# Design review: an antibody Fv against a bacterial replication protein

The Fv covered a patch of a bacterial replication protein made up of the end of a helix, parts of two strands, and loops bearing acidic and aromatic side chains.

Target sequence: MSSYEYQSVMNNTKWQEIRNAMNDCSINTIWRIQNFKTKYISNWDGDWFYHFKGNYKSIEWLEIKIENLEEKDQLINILRTINVPGEAKGDVIKVYGYVQNSNSVNYL

Starting Fv: VH: QVQLVQSGAEVKKPGASVKVSCKAFGYTFTKYYIHWVRQAPGQGLEWVGWIKVTFDVANYAQKFQGRVTMTRDTSISTAYMELSRLRSDDTAVYYCARTKNKLSPLDIWGQGTMVTVSS VL: DIQMTQSPSSVSASVGDRVTIACRASESVKKHLNWYQQRPGKAPQLLIYAASKLQSGVPSRFSGSGSGTDFTLTINSLQPEDFATYYCQQSLFSPWTFGGGTKLEIK

Predicted structure:
């Protein structure tokens, strides 16, 4: 078994919950994704409802960038209610769609 | 006082581009979104898009995708909307307006910029 | 896109009358519904936000109500300066959409 094999750690329901929660909150954010197969990284996007829908199996990771660090804990709490694998560094929160099989899965 | 002041009226031929400016006064420009809304003569209001000023990230209504660009210059507190490949049905008053966040209303509007597209 | 339907498209009323304008969203917009007044030749101005909250400086004769899909703007004791077109607008879903407007004429 290759230590570089990946496992899916999200499902469509959790991605849709992120979409709805982020669309319904007042925290100023932008997002981008990496495609799992192509490794292409999207441009930053400000539209959760119209642009962050469908094709969720292709997401290797989602990055959410916040304007104000003072709102970071509020955003993490929103994501915790959805129970998503990820990490936060500075003004960016990363949510994993796939992780390497050899890695432990950390949750926010 | 809080206000948005737009550039003057424009007359353009089909196929040309127009760039409208919107200068902000009396508030912290980077803490607000700037939206663009147009109104054809005798018609209702149509949302064109927004720019999240602090991030320099814009989103457009699908109808305008590929023809509109929204930008800003924070050093002079000014937002811009550029619309290309103009047609006669782009004739409208173009308004800028601000929101505090995604869920808030358009609380301050510019005076509008008439853009006329005619042969 | 969320369709916003206003009714009536126009109304004629006398000073002192009570006028009610309806707005219906094609899907629930919760309370994220705003009302604007546009006088002829002028930019729109915010009247009501979050369905029912009165913007600072707006006379108390204006009120808003509703949630979900059905919303109402009410003008009590109509004044001559209320001659304008009124627009509802939802701010929950991109693209933001406006109702078709209601033109209010004072007799």
């Amino acid at each position: 078994m290759s230590s570089y094999e990946y496992q899916s750690v999200m499902n469509n329901t959790k991605w849709q919950e992120i979409r709805n929660a982020m669309n319904d909150c007042s925290i100023n954010t932008i997002w981008r994704i990496q495609n799992f197969k192509t490794k292409y990284i999207s441009n930053w996007d400000g539209d959760w409802f119209y642009h962050f829908k469908g094709n969720y199996k292709s997401i290797e990771w989602l990055e959410i960038k916040i304007e104000n660090l003072e709102e970071k804990d509020q955003l993490i709490n929103i994501l915790r209610t959805i129970n998503v694998p990820g990490e936060a560094k500075g003004d960016v929160i990363k949510v994993y769609g796939y992780v390497q099989n050899s890695n432990s899965v950390n949750y926010l | 006082q809080v206000q948005l002041v737009q550039s003057g009226a424009e007359v353009k031929k089909p196929g040309a581009s127009v760039k409208v400016s919107c200068k902000a006064f009396g508030y912290t420009f980077t803490k607000y979104y700037i939206h663009w809304v147009r109104q054809a003569p005798g018609q209702g209001l149509e949302w064109v898009g927004w720019i999240k000023v602090t991030f320099d990230v814009a989103n457009y209504a699908q109808k305008f995708q590929g023809r509109v660009t929204m930008t800003r210059d924070t050093s002079i507190s000014t937002a811009y909307m550029e619309l290309s490949r103009l047609r006669s049905d782009d004739t409208a008053v173009y308004y800028c307006a601000r929101t505090k966040n995604k869920l808030s209303p358009l609380d301050i509007w510019g005076q509008g910029t008439m853009v006329t597209v005619s042969s | 896109d969320i369709q916003m339907t206003q009714s009536p498209s126009s109304v004629s009323a006398s000073v002192g009358d009570r006028v009610t304008i309806a707005c219906r969203a094609s899907e629930s917009v919760k309370k994220h519904l705003n009302w604007y007044q546009q006088r002829p030749g002028k930019a729109p101005q915010l009247l009501i936000y979050a369905a029912s909250k009165l913007q600072s400086g707006v006379p108390s004769r204006f009120s808003g109500s509703g949630s979900g899909t059905d919303f109402t703007l009410t003008i009590n004791s109509l004044q001559p300066e209320d001659f304008a077109t009124y627009y509802c607008q939802q701010s929950l879903f991109s693209p933001w959409t406006f109702g078709g407007g209601t033109k209010l004429e004072i007799k």

The patch comprised target Asn23 to Ile30, Trp44 to His51, and Lys65 to Glu67. Numbering is sequential along each chain rather than by an antibody scheme. Binder residues are marked heavy or light, and all others belong to the target. All structures and binding changes were computed, and none was checked by experiment.

## The Glu67 edge and the light-chain loops

With heavy Thr54Tyr + light Ser91Asn + light Pro95Gln installed, the Fv was predicted to be a far superior binder to the starting design. Heavy Tyr54 lay against Glu67 as threonine had, but offered a broader surface. Light Gln95 reached Tyr50, where proline had made no steady contact, while light position 91 stayed off the target. Heavy Asn59 traded a hydrogen bond to Asp45 for one to Asp47, and heavy Lys52 let go of Gly46. Added packing may explain the gain, though no mutation was isolated. This variant became the current lead.

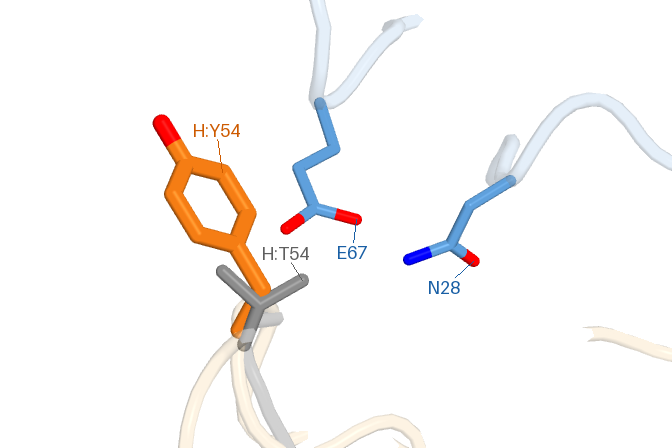
Heavy Thr54Tyr is shown near Asn28 and Glu67, with the old side chain gray, the new one orange and target residues blue. In every panel, a dashed line is a polar contact in that particular model; the description keeps to bonds found in a majority of the models.

Carrying heavy Trp50Tyr + light Lys30Ile + light Ser94Glu, the Fv was expected to bind about as well as the current lead, which stayed unchanged. Heavy Tyr50 only grazed Gly46, where tryptophan had packed, and light Ile30 gave up the salt bridge to Asp24. Light Glu94 replaced a hydrogen bond to Asp47 with packing that brought like charges together. Light Leu92 gained contact with Asp24, but the contacts did not fully explain why these apparent costs were tolerated.

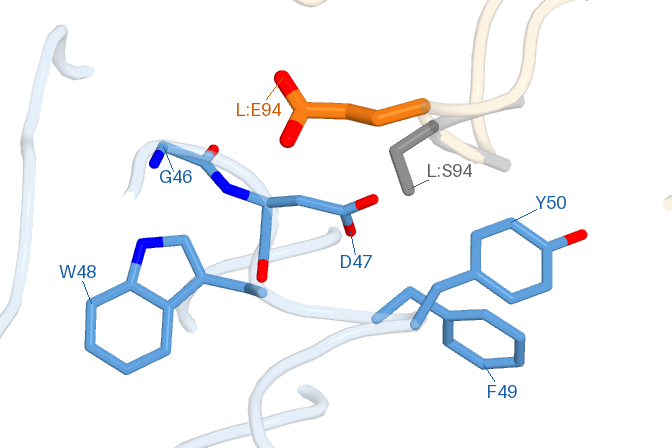
Light Ser94Glu is shown beside the target segment from Gly46 to Tyr50.

With light Leu92Arg, the modelled association seemed to improve, and the mutation was carried forward. Both residues hydrogen-bonded to Asn23 through their backbone, and heavy Lys102 gained a bond to the Met22 backbone. A positive charge near Asp24 may have helped, although the arginine formed no salt bridge.

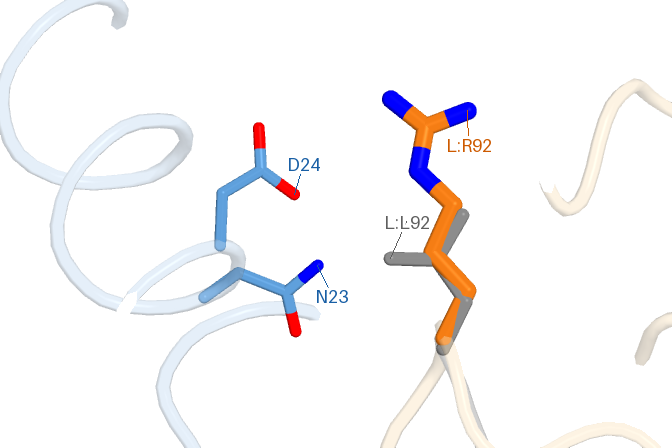
Light Leu92Arg is shown with target Asn23 and Asp24.

## Around Ile30 and Asn28

With heavy Val57Arg installed, the Fv was predicted to be far inferior to the current lead. Valine had rested against Ile30 and Asp45. Arginine kept Ile30, left Asp45, and both packed against Trp44 and hydrogen-bonded to its backbone. The new bond presumably could not repay the cost of fitting a long, charged side chain where a compact, nonpolar one had sat.

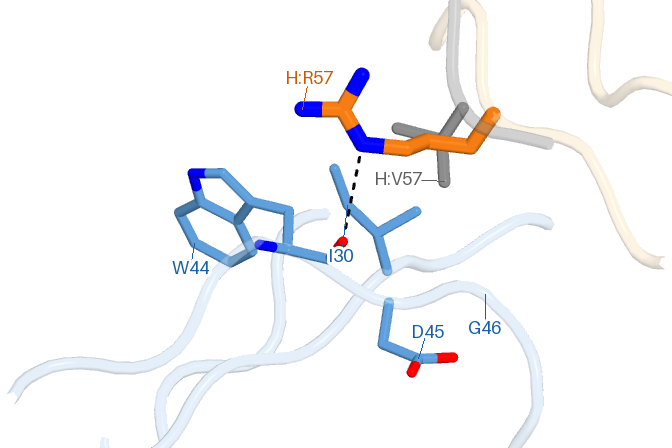
Heavy Val57Arg is shown among target Ile30, Trp44, Asp45 and Gly46.

Carrying heavy Tyr33Trp + light Gln95Met, the Fv was computed to be a stronger binder and became the current lead. Heavy Trp33 retained tyrosine's hydrogen bond and packing with Asn28, and light Met95 stayed against Tyr50. The heavy Lys100 backbone gained a bond to Asn28, while heavy Leu103 added packing with Asp24 and light Ser94 with Asp47. A larger ring and a less polar partner for Tyr50 may have settled the interface, but their shares could not be separated.

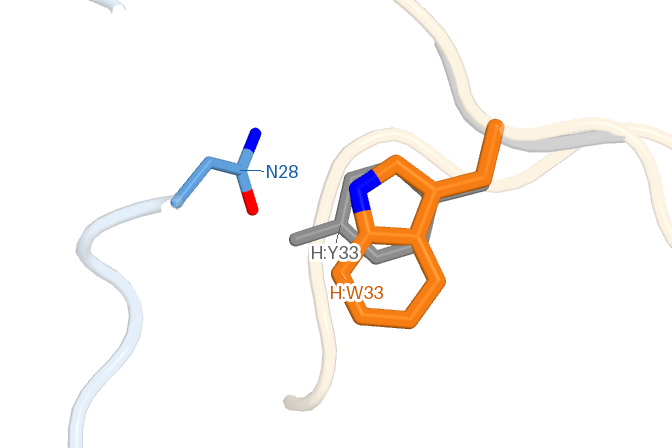
Heavy Tyr33Trp is shown with target Asn28.

## Heavy CDR2 and the target strands

With heavy Tyr54Lys, the predicted association seemed to deteriorate relative to the current lead. Lysine still lay against Glu67 and added a hydrogen bond to its backbone, without forming a salt bridge. Heavy Lys52 lost its bond to Gly46, which had reappeared in the lead, and heavy Phe55 lost contact with Asn28. The tyrosine ring apparently supported this loop better than a complementary charge did.

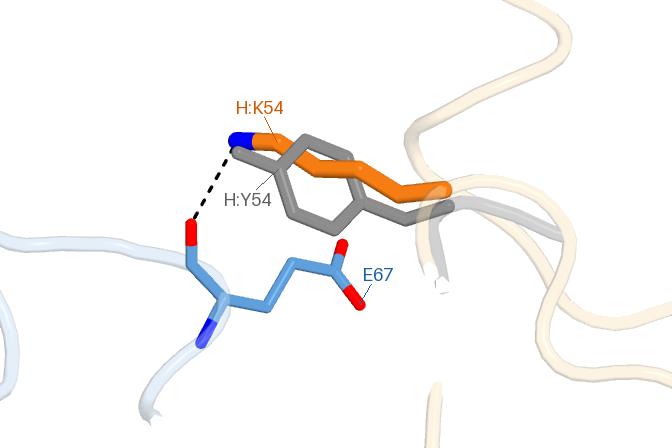
Heavy Tyr54Lys is shown with target Glu67.

With heavy Phe55Glu installed, the Fv was predicted to bind far more weakly than the current lead. Phenylalanine had spanned both strands, touching Asn28, Thr29, Ile30, Lys65, Ile66 and Glu67. The variant could not be placed reliably on the target, so its contacts were unknown. Glutamate probably sacrificed nonpolar packing while bringing a negative charge toward Glu67.

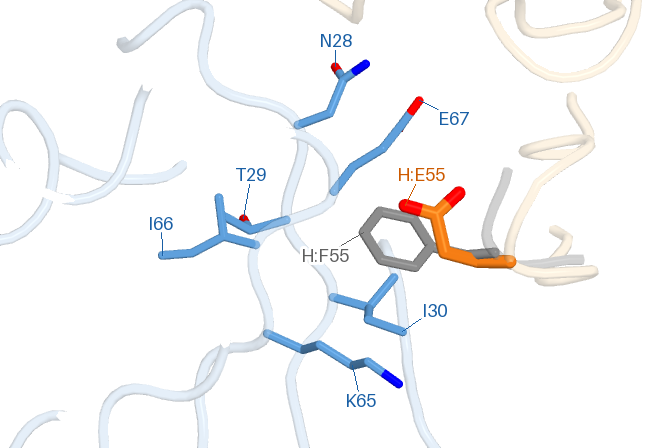
Heavy Phe55Glu is shown with target Asn28 to Ile30 and Lys65 to Glu67.

Carrying heavy Phe55Lys + light Phe93Val, the Fv was expected to be a much weaker binder than the current lead. The mutations removed one ring from the strands and another from Phe49 and Tyr50, and no trustworthy binding arrangement emerged. Lost aromatic packing at either site could have contributed.

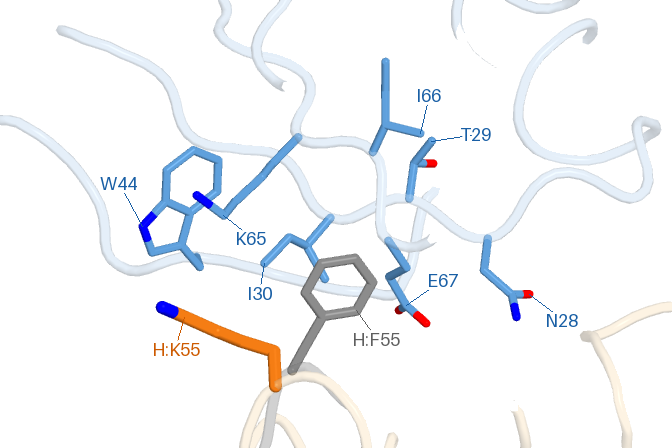
Heavy Phe55Lys is shown with target Asn28 to Ile30, Trp44 and Lys65 to Glu67.

With heavy Phe55Ile + heavy Lys100Gln + light Lys30His, the computed association fell far below that of the current lead. In the lead, the heavy Lys100 backbone bonded to Asn28 and light Lys30 paired with Asp24, but the variant's geometry was too uncertain to read. Isoleucine, though nonpolar, may have been a poor substitute for a flat ring on the strands. The removal of both lysine charges clouded that inference.

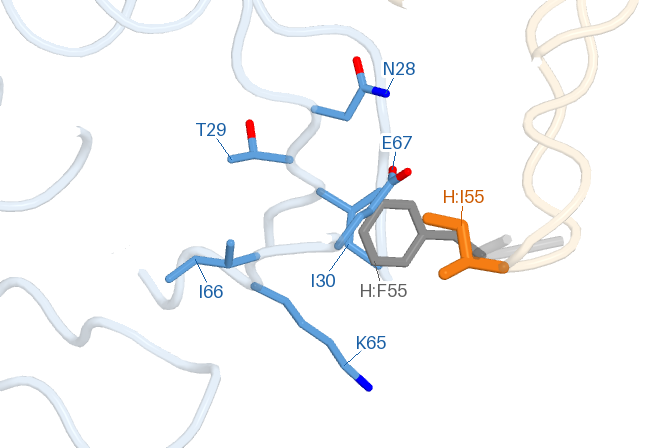
Heavy Phe55Ile is shown near target Asn28 to Ile30 and Lys65 to Glu67.

With heavy Phe55Leu + heavy Val57Trp + heavy Leu103Arg installed, the Fv was modelled as far inferior to the current lead. Heavy Leu55 retained only Thr29, Ile30 and Glu67. Heavy Trp57 extended valine's footprint to Gly46, Asp47 and the Trp44 backbone. Heavy Arg103 exchanged packing along Asp24 to Ser26 for hydrogen bonds to the Asn23 and Asp24 backbones. Heavy Trp33 lost its bond to Asn28, and heavy Trp50 and heavy Lys52 both lost Gly46, suggesting that the new contacts disturbed the surrounding fit.

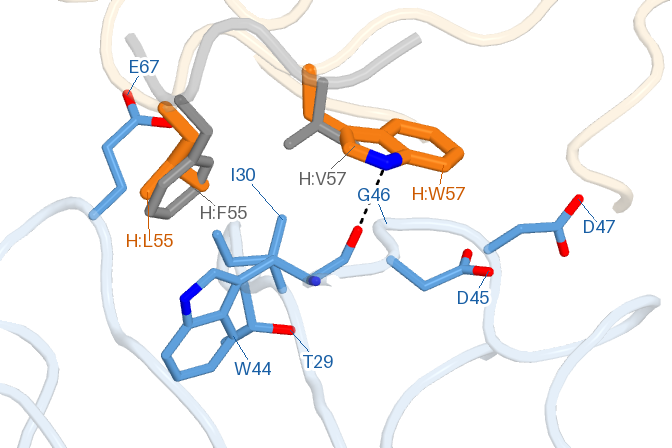
Heavy Phe55Leu + heavy Val57Trp are shown with target Thr29, Ile30, Trp44 to Asp47 and Glu67.

Carrying heavy Phe55Asn + heavy Leu103Trp, the Fv was predicted to bind much less well than the current lead, and it gave no dependable complex. A small amide probably could not cover the strands as phenylalanine had, and tryptophan may have crowded leucine's place along Asp24 to Ser26.

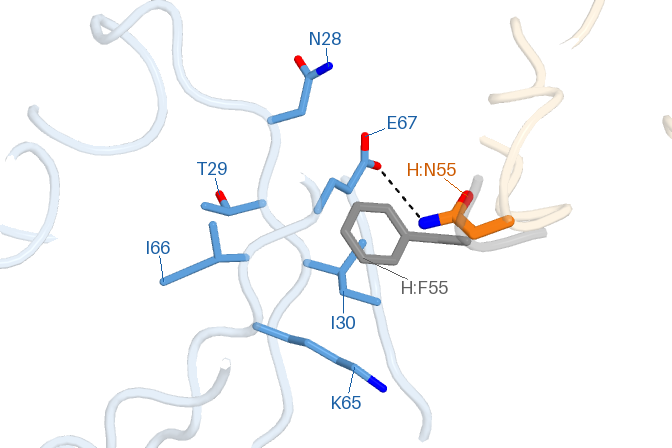
Heavy Phe55Asn is shown beside target Asn28 to Ile30 and Lys65 to Glu67.

## The Asp47 loop and the helix end

With heavy Thr30Val + light Phe93Tyr + light Ser94Arg, the modelled association seemed to deteriorate sharply against the current lead. Light Arg94 replaced serine's hydrogen bond to Asp47 with a salt bridge, but light Tyr93 kept only Phe49 and lost Tyr50. Heavy position 30 remained marginal to Glu67. Bonds from heavy Asn59 to Asp47 and from heavy Lys102 to the Asn23 backbone disappeared, so disruption may have outweighed the new charge pair.

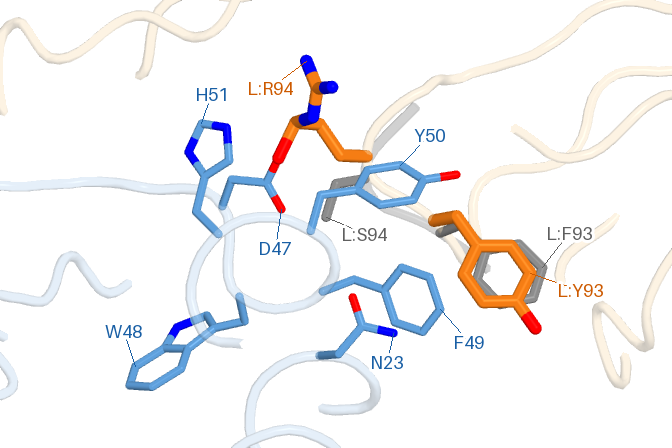
Light Ser94Arg + light Phe93Tyr are shown with target Asn23 and Asp47 to His51.

With heavy Asn101Leu + light Phe93Val installed, the Fv was predicted to be inferior to the current lead. Heavy Leu101 kept Ser26 and added Asn28, while light Val93 still touched Phe49 and Tyr50. Heavy Lys100 lost its backbone bond to Asn28, heavy Trp50 left Gly46, and heavy Asn59 switched its bond from Asp47 to Asp45. These shifts, or valine's smaller surface, could account for the decline.

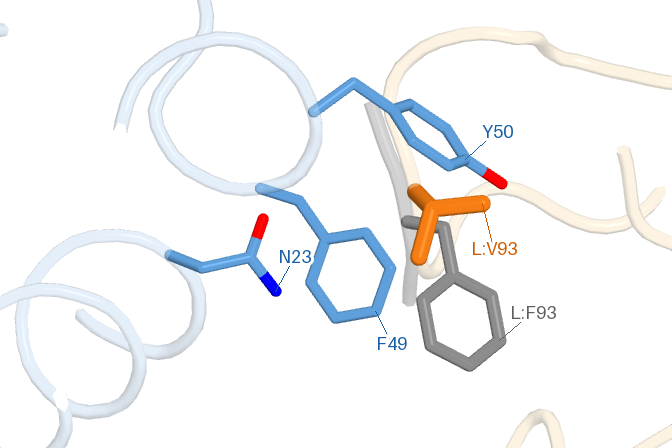
Light Phe93Val is shown with target Asn23, Phe49 and Tyr50.

Carrying heavy Lys52Asn + light Met95Glu, the Fv was expected to be a weaker binder than the current lead. Lysine had hydrogen-bonded to the Thr29 and Gly46 backbones, whereas the shorter asparagine merely brushed Asn28. Light Glu95 stayed against Tyr50 but introduced a negative charge beside the Asp47 loop. Either change was a plausible cost.

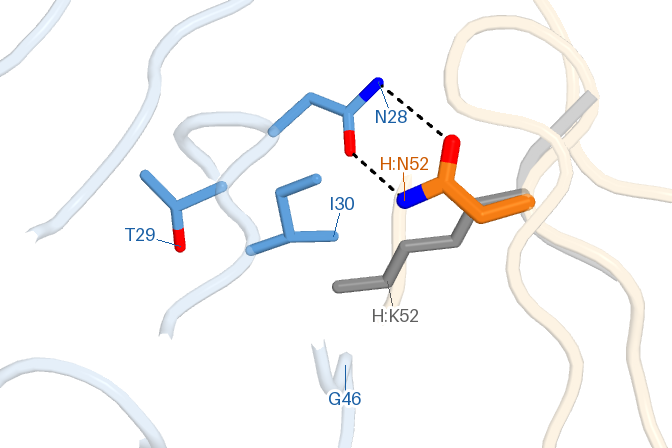
Heavy Lys52Asn is shown with target Asn28, Thr29, Ile30 and Gly46.

With heavy Thr30Ser + heavy Trp50Lys + light Arg92Tyr, the computed association seemed far poorer than that of the current lead. Light Tyr92 exchanged the backbone bond to Asn23 for a hydrogen bond and packing with Asp24, and heavy Ser30 still only skimmed Glu67. Heavy Lys50 lost tryptophan's contact with Gly46. Nearby, heavy Lys52 and heavy Asn59 lost bonds to Gly46 and Asp47, respectively, and heavy Phe55 left Asn28, suggesting a loosening of heavy CDR2.

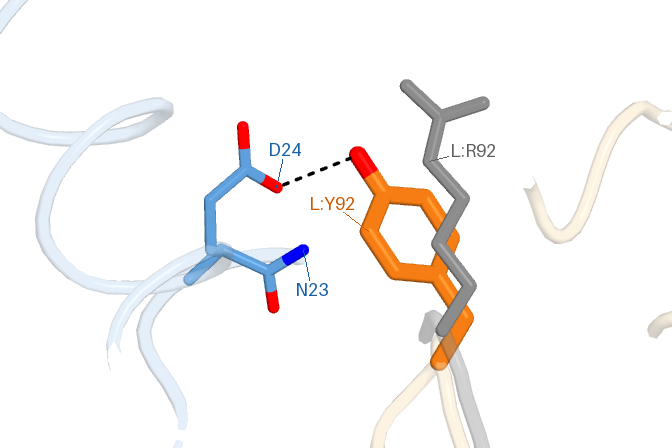
Light Arg92Tyr is shown with target Asn23 and Asp24.

## The interface as a whole

The best design carried heavy Tyr33Trp + heavy Thr54Tyr + light Ser91Asn + light Leu92Arg + light Pro95Met. It was predicted to bind far better than the starting Fv, with a confidently modelled interface.

Final Fv: VH: QVQLVQSGAEVKKPGASVKVSCKAFGYTFTKYWIHWVRQAPGQGLEWVGWIKVYFDVANYAQKFQGRVTMTRDTSISTAYMELSRLRSDDTAVYYCARTKNKLSPLDIWGQGTMVTVSS VL: DIQMTQSPSSVSASVGDRVTIACRASESVKKHLNWYQQRPGKAPQLLIYAASKLQSGVPSRFSGSGSGTDFTLTINSLQPEDFATYYCQQNRFSMWTFGGGTKLEIK

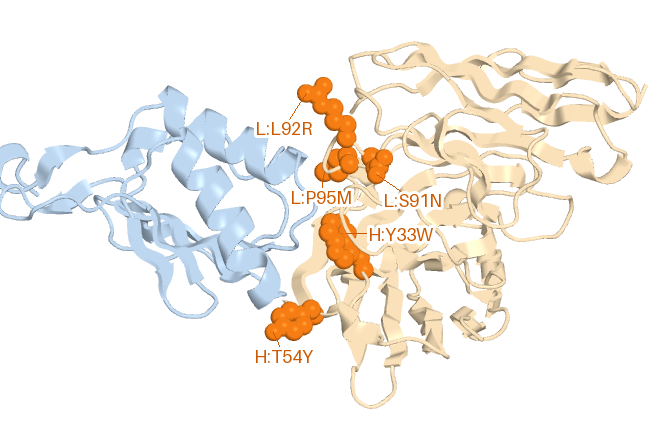
The whole final complex is shown with the target pale blue, the binder pale orange and the side chains that differ from the start as orange spheres.

The predictions favored phenylalanine at heavy position 55, spanning the target strands. Every variant replacing it fared far worse, although only glutamate was tried alone. Beside it, single mutations supported an aromatic ring over lysine at heavy 54 and compact valine over arginine at heavy 57. Near the helix end, arginine was preferred to leucine at light 92.

Evidence from combined mutations was less certain. It favored tryptophan at heavy 33 against Asn28, an aromatic residue at heavy 50, a long hydrogen-bond donor such as lysine at heavy 52, and leucine at heavy 103. Against the aromatic loop, it favored light Phe93 and light Met95, with small, polar light Ser94 facing Asp47.

The predictions argued against giving up fitted packing merely to match the target's acidic residues, since added hydrogen bonds and even a new salt bridge accompanied weaker predicted binding when existing contacts were lost.